Scientist: The target is a DUF6265 family protein from Brevundimonas, possibly just one domain of it: MLISFLAVAQVATSPVPSDLDWLAGYWLSCDNGREVAEYWSDARGGVLFNTTVNLRGDRVASERTMMAMVEGRLSFVYEPTGPNVVFPMTGLEGRRAVFENAENDFPQRVIYSRDGDVLTGRIEGTIDGQPQAMEWVYQSAELNARCPES

The starting binder is a nanobody, numbered sequentially along its chain: QVQLQESGGGLVQAGDSLRLSCAASGRSIFNLYMGWFRQAPGKEREFVAGIIADGDITHYADFVKGRFTISRDNVKNTVYLQMNSLKPEDTAVYYCAAQDLFSGKFKAGTIQYWGQGTQVTVSS

A model of the two together, with the target as the first chain:
Amino acid sequence: MLISFLAVAQVATSPVPSDLDWLAGYWLSCDNGREVAEYWSDARGGVLFNTTVNLRGDRVASERTMMAMVEGRLSFVYEPTGPNVVFPMTGLEGRRAVFENAENDFPQRVIYSRDGDVLTGRIEGTIDGQPQAMEWVYQSAELNARCPES
Amino acid sequence: QVQLQESGGGLVQAGDSLRLSCAASGRSIFNLYMGWFRQAPGKEREFVAGIIADGDITHYADFVKGRFTISRDNVKNTVYLQMNSLKPEDTAVYYCAAQDLFSGKFKAGTIQYWGQGTQVTVSS
């Protein structure tokens, strides 16, 4: 058993997919004609499934990701056309989960955090020795809600 | 599937400027990692500049910093390379490249989508 000896803010020994069930829901971001939605399942058969849909005017992009065990570690997994890209978890404290892959050029870190009805997705890393980050802030919404027309 | 089409290459004099364009189709560029590579005769394809199209995050090879600027227009689904103060050693075929943001290393061997290339020739 791998444990933290004492303390208030210890990482759970061997995080499991259901520790991330706070991701589950429909998350919507609306910003100047940009609509981004993330669909997260709860843990189903040991996997949380995600589809992210990004709309701008007449164009759409989508991505599939999941939270899954990979080689014994809870990981953020990106499913591109080619081989999957895996970011093993490096931290979990409350509703803040950190995943890292130092072999990527960018990002090297993916962070999900939740405060009430607000979900934040963040990616971080370095480019030419300079720290860089991108962040999306979502509100919990009814399934398939759309951003208001302007 | 992303299809990439470069334009704007040509023959110029040392010290001149050129602007390359890469129009993308089949998919929006705003969640892609896009960039430019170049290949001189007898050499391997080398990184020139990259941009994460849904942000202002750019990076450049050392040999072009200060002379080249990468940018994008998400409405036109296009990435640009502004090349100033061109030198004869900048002579190469310039390739537009794209990959999904999370798809690994930003190197020629890992790039998912390539354009056909556009020739830039800089005479002394």

Where does it sit?

Colleague: Across several strands and nearby loops. CDR1 lies by the target's N54 to E63, CDR2 reaches target R34, F106 and M134, and CDR3 meets a hydrophobic patch around target F76 and Y78, plus the E103 to D105 loop. All structures and outcomes here come from prediction, and real binding could differ.

Scientist: Take L101N/F102L in CDR3. L101 grazes target F106, P107 and I123, while F102 packs against F76, Y78, F87, P107, V110 and I123.

Colleague: That variant scores far below the starting design, with no reliable pose. A polar amide may suit those greasy neighbours poorly, but the two effects can't be separated.

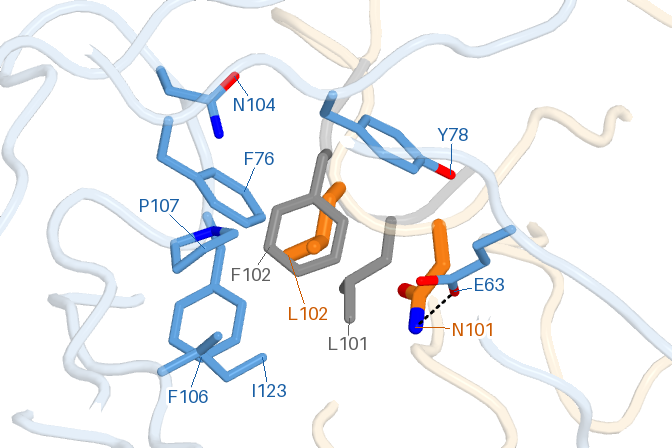
L101N/F102L near target F76, Y78 and F106, with old side chains gray, new ones orange and target residues blue. Throughout, dashed lines are the polar contacts of just the one model drawn; the text counts only contacts that most of the models share.

Scientist: What about G104N/K107G? Both CDR3 residues brush target D105, and G104 also brushes target V85 and N104.

Colleague: It falls far below the start, and its placement is uncertain. Removing one glycine and adding another could change the loop's preferred shape.

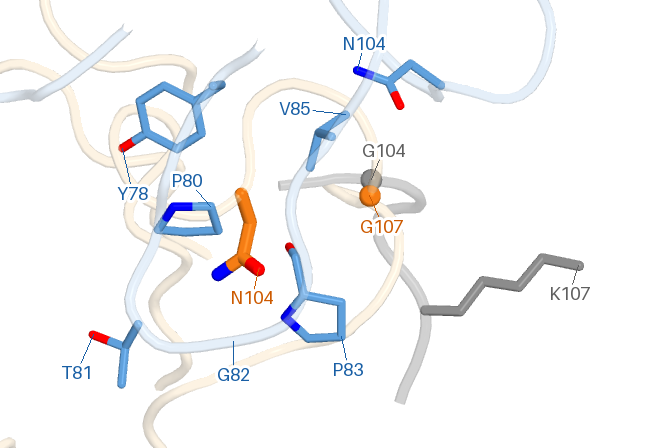
G104N/K107G laid onto the earlier pose, near target Y78, V85 and N104.

Scientist: In CDR2, I52V/A53V? I52 rests against target F106 and M134, and A53 has no lasting contact.

Colleague: This scores above the start and becomes the incumbent. V52 keeps both partners, and V53 makes no steady contact. Binder S28 gains a backbone hydrogen bond with target V60 and binder N31 packs against E63, while binder D54 loses its salt bridge to R56. The valines may reseat the binder subtly.

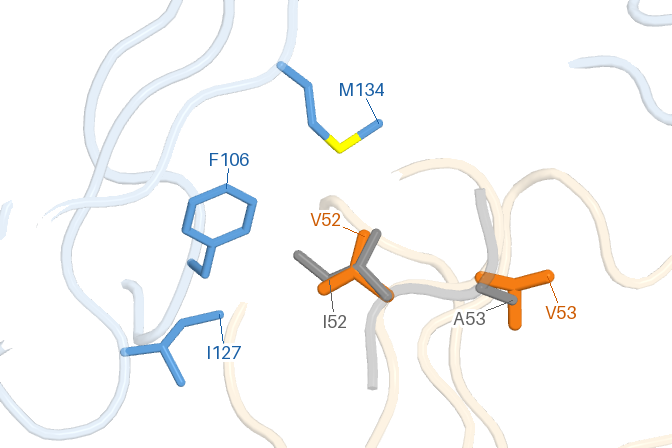
I52V/A53V beside target F106, I127 and M134.

Scientist: And Q99I/L101F? In CDR3, Q99 has no steady partner, and L101 now leans on target F106.

Colleague: Far below the incumbent, without a dependable pose. A ring may be too bulky at 101, or losing the polar Q99 may disturb the loop.

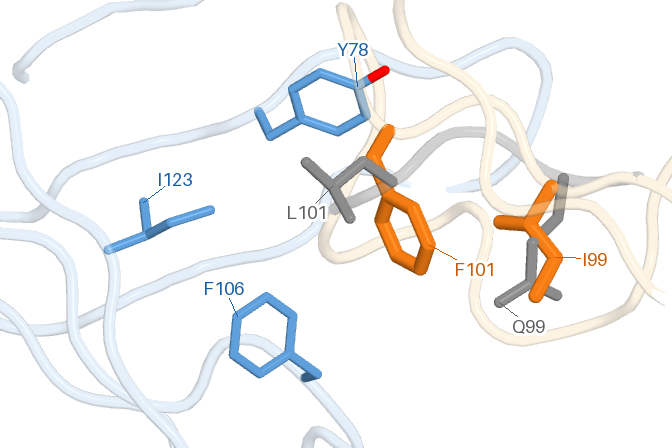
Q99I/L101F overlaid on the earlier pose, with target Y78, F106 and I123.

Scientist: How does F102L/G104D fare? F102 fills the hydrophobic patch, and G104 lightly touches target N104, D105 and F106.

Colleague: It too scores far below, and no clear binding arrangement emerges. Aspartate would restrict the backbone and put negative charge near target D105, though the leucine could contribute.

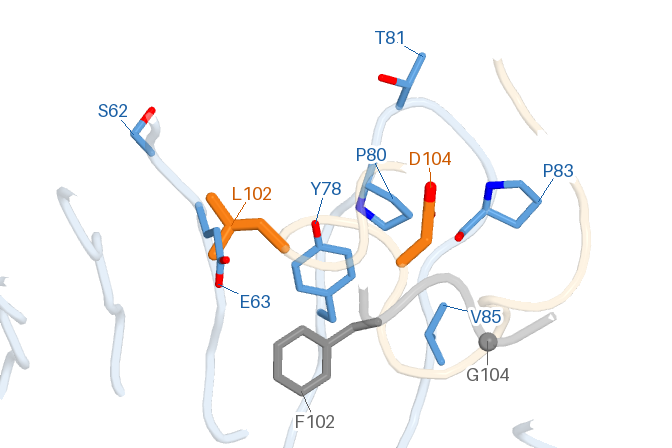
F102L/G104D placed on the earlier pose, near target E63, Y78 and V85.

Scientist: Consider F102Y/K107Y. F102 has those same hydrophobic partners, and K107 has no persistent contact at this point.

Colleague: The pair lands far below the incumbent, with no trustworthy pose. Burying a hydroxyl at 102 may be costly, as may losing a positive charge near the target's acidic loop.

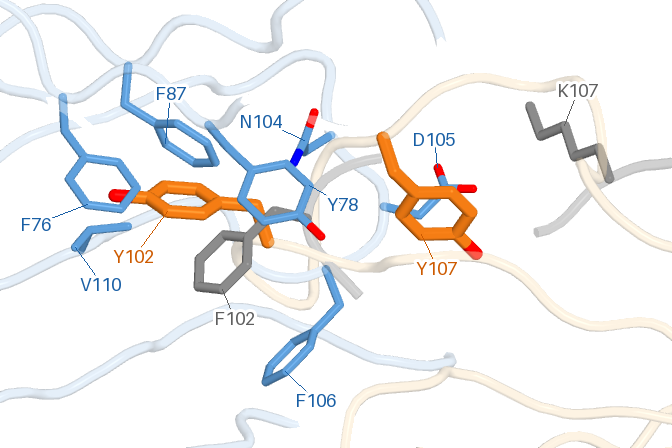
F102Y/K107Y superimposed on the earlier pose, with target F76, Y78 and D105.

Scientist: What of I57N/Y113L? I57 in CDR2 packs against target I127, Q132 and M134, and Y113 in CDR3 hydrogen-bonds to target T81.

Colleague: Its score is far below, and the model can't place it with confidence. Asparagine is less hydrophobic and leucine has no hydroxyl, so either loss might matter.

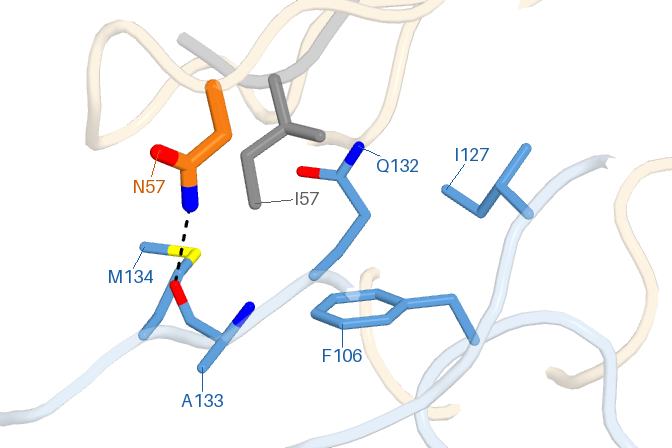
I57N beside target I127, Q132 and M134.

Scientist: Then F30L/F102L? F30 in CDR1 lies against target N54 and R56, and F102 sits in the patch.

Colleague: It scores above the incumbent and replaces it. L30 keeps both partners, while L102 packs only against F76 and Y78. Binder F106 gains packing with target D105 and F106, and binder K107 forms a salt bridge with D105. Binder N31 loses its hold on E63, and binder K105 stops packing against D105.

Perhaps the smaller side chains let CDR3 settle differently. Neither replacement earns sole credit, but leucine is evidently tolerated at 102, which shifts suspicion to its earlier companions, L101N and G104D.

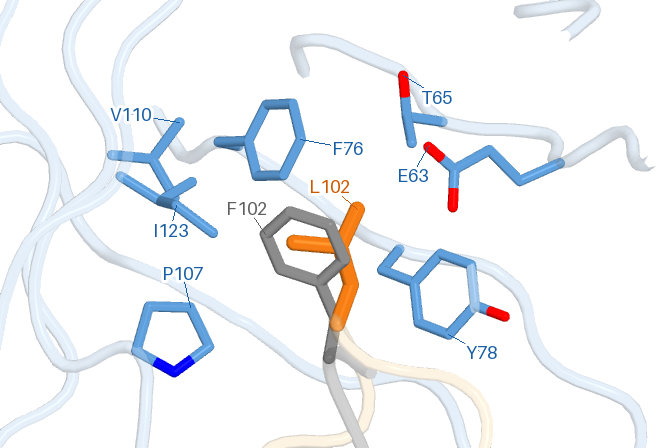
F102L among target F76, Y78, P107 and I123.

Scientist: From there, L101A/G104N? L101 packs against target F106 and I123, and G104 makes backbone hydrogen bonds with target D105 and F106.

Colleague: That drops far below the new incumbent. A101 only skims target Y78 and F106. Binder N104 bonds to target N104 and D105 but loses the bond to F106. Elsewhere, binder D100 loses its hydrogen bond to Y78, and binder R72 comes near the like-charged R56. Thinner packing and a rearranged loop probably outweigh the gains.

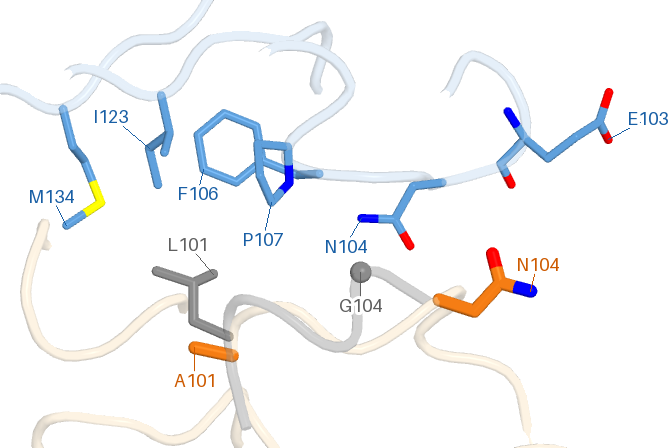
L101A/G104N near target N104, F106 and I123.

Scientist: What happens with I57K/Y113F? I57 contacts target Q132 and M134, and Y113 now just grazes T81.

Colleague: It scores far below, with no settled pose. Position 57 may need a nonpolar side chain, although both variants there also remove the hydroxyl at 113.

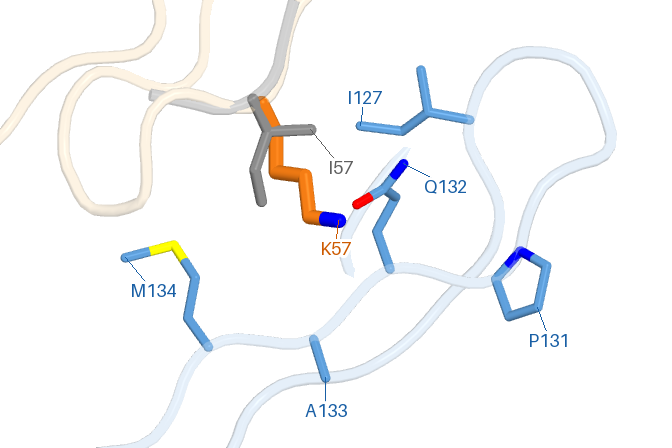
I57K laid onto the earlier pose, by target I127, Q132 and M134.

Scientist: And S103Y/G104F? In CDR3, S103 skims target Y78, P80, V85 and N104, and G104 has its backbone bonds.

Colleague: Far below the incumbent, and the pose is unreliable. Two rings probably crowd a stretch where the backbone runs close to the target.

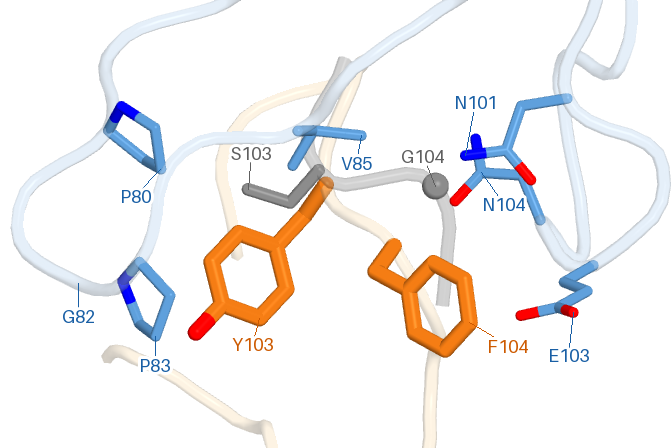
S103Y/G104F near target P80, V85 and N104.

Scientist: How about L101G/F106L? L101 packs as before. Binder F106 lies against target D105 and F106, with a backbone hydrogen bond to D105.

Colleague: The variant comes in far below, lacking a convincing pose. Both replacements shrink side chains that meet target F106, which plausibly leaves that ring poorly covered.

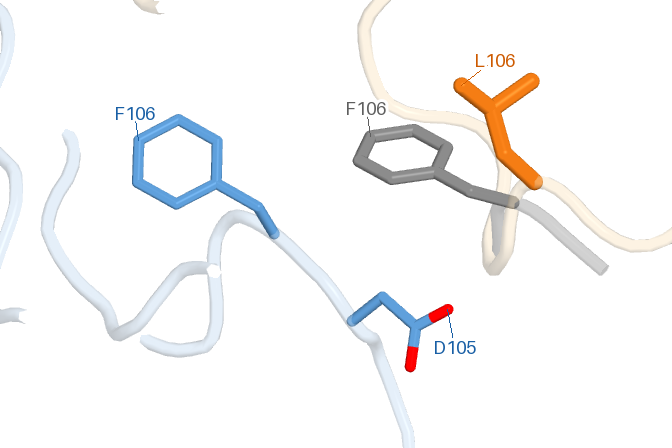
Binder F106L beside target D105 and F106.

Scientist: Take S28A/S103G. S28 in CDR1 lies along target R59, V60 and A61, bonding backbone to backbone with V60. S103 has only its light contacts.

Colleague: This scores below the incumbent. A28 merely brushes R59 and V60, and G103 stays marginal. Binder N31 loses A61, while binder I57 gains target F106. CDR1 seems to loosen from the strand, though glycine could also make CDR3 floppier.

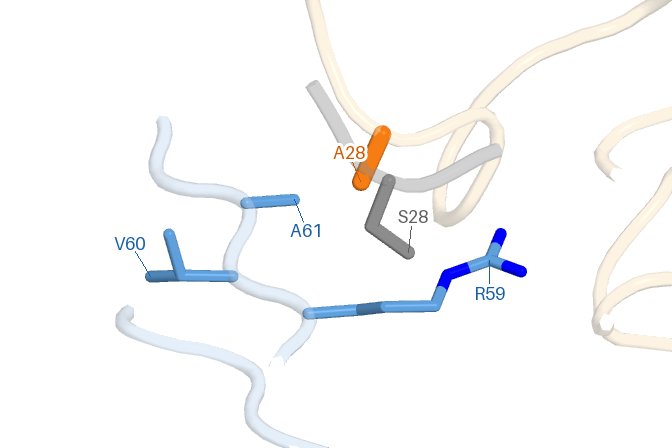
S28A alongside target R59, V60 and A61.

Scientist: What about G55A/F106R? G55 in CDR2 just reaches target M134, and binder F106 rests on target D105 and F106.

Colleague: It ends up far below, with its position unresolved. Arginine might have paired with D105, but it gives up the aromatic ring, and alanine may strain the CDR2 turn.

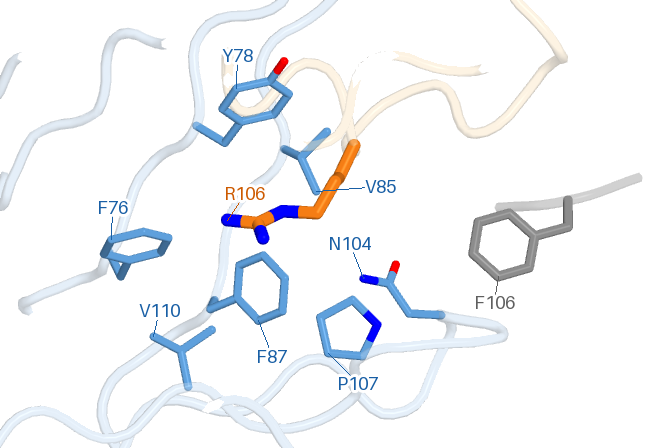
Binder F106R overlaid on the earlier pose, near target Y78, F87 and N104.

Scientist: And L101I/L102Y? L101 contacts target F106 and I123, and L102 contacts F76 and Y78.

Colleague: The score is below the incumbent's. I101 loses I123. Y102 keeps both partners, adds target E63, F87, P107 and I123, and makes a backbone hydrogen bond with target N104. But binder F106 loses its packing and binder K107 its salt bridge. Filling the patch more fully may come at the expense of the neighbouring loop contacts.

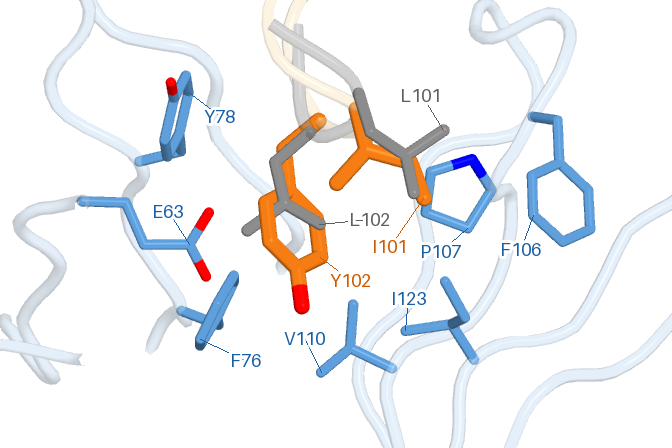
L101I/L102Y among target F76, Y78, F106 and I123.

Scientist: What does D100N/T110S do? In CDR3, D100 packs against target Y78 and hydrogen-bonds to it, while T110 has no steady contact.

Colleague: It scores above the incumbent and is carried forward. N100 keeps both interactions, and S110 has no steady partner either. Binder N31 regains E63 and binder L30 trades R56 for R34, while CDR1 stops packing against A61. A neutral amide may preserve the bond at a lower cost of shedding water, but the local contacts don't explain the gain.

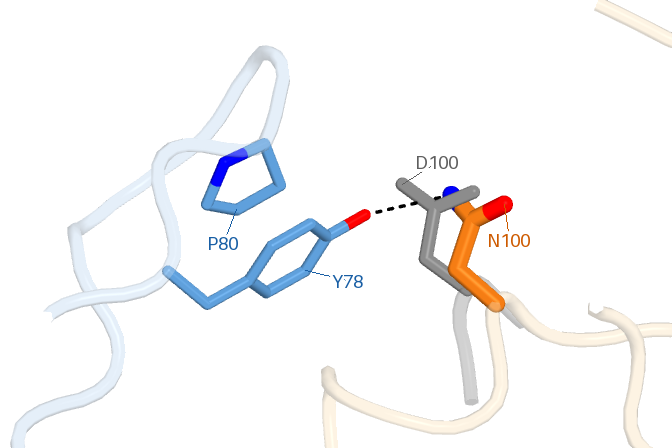
D100N beside target Y78 and P80.

Scientist: Which design is best overall?

Colleague: That one, with F30L/I52V/A53V/D100N/F102L/T110S. It scores far above the start and has a confidently predicted interface: QVQLQESGGGLVQAGDSLRLSCAASGRSILNLYMGWFRQAPGKEREFVAGIVVDGDITHYADFVKGRFTISRDNVKNTVYLQMNSLKPEDTAVYYCAAQNLLSGKFKAGSIQYWGQGTQVTVSS

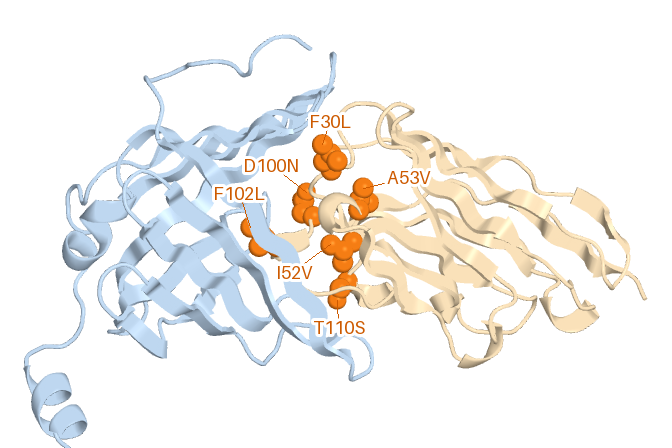
The final complex, with the target pale blue, the binder pale orange and side chains differing from the start as orange spheres.

Scientist: So what does this target want from a binder?

Colleague: The predictions favor a CDR3 with leucine at 101 against target F106 and I123, leucine at 102 against F76 and Y78, and a neutral hydrogen-bonding residue at 100 for Y78. Along the target's E103 to F106 loop, they favor the binder's glycine at 104, phenylalanine at 106, and lysines at 105 and 107 facing E103 and D105.

In CDR1, the preferred design has S28 along target V60, L30 against R34 and N31 bonding to E63. In CDR2, it has aliphatic side chains at 52 and 57, with D54 pairing with target R34 and W136.

The predictions disfavor any side chain tried at binder 104, departures from leucine at 101, tyrosine at 102, polar residues at 57 and losing the ring at 106. Every replacement came with a partner, so these preferences remain inferences.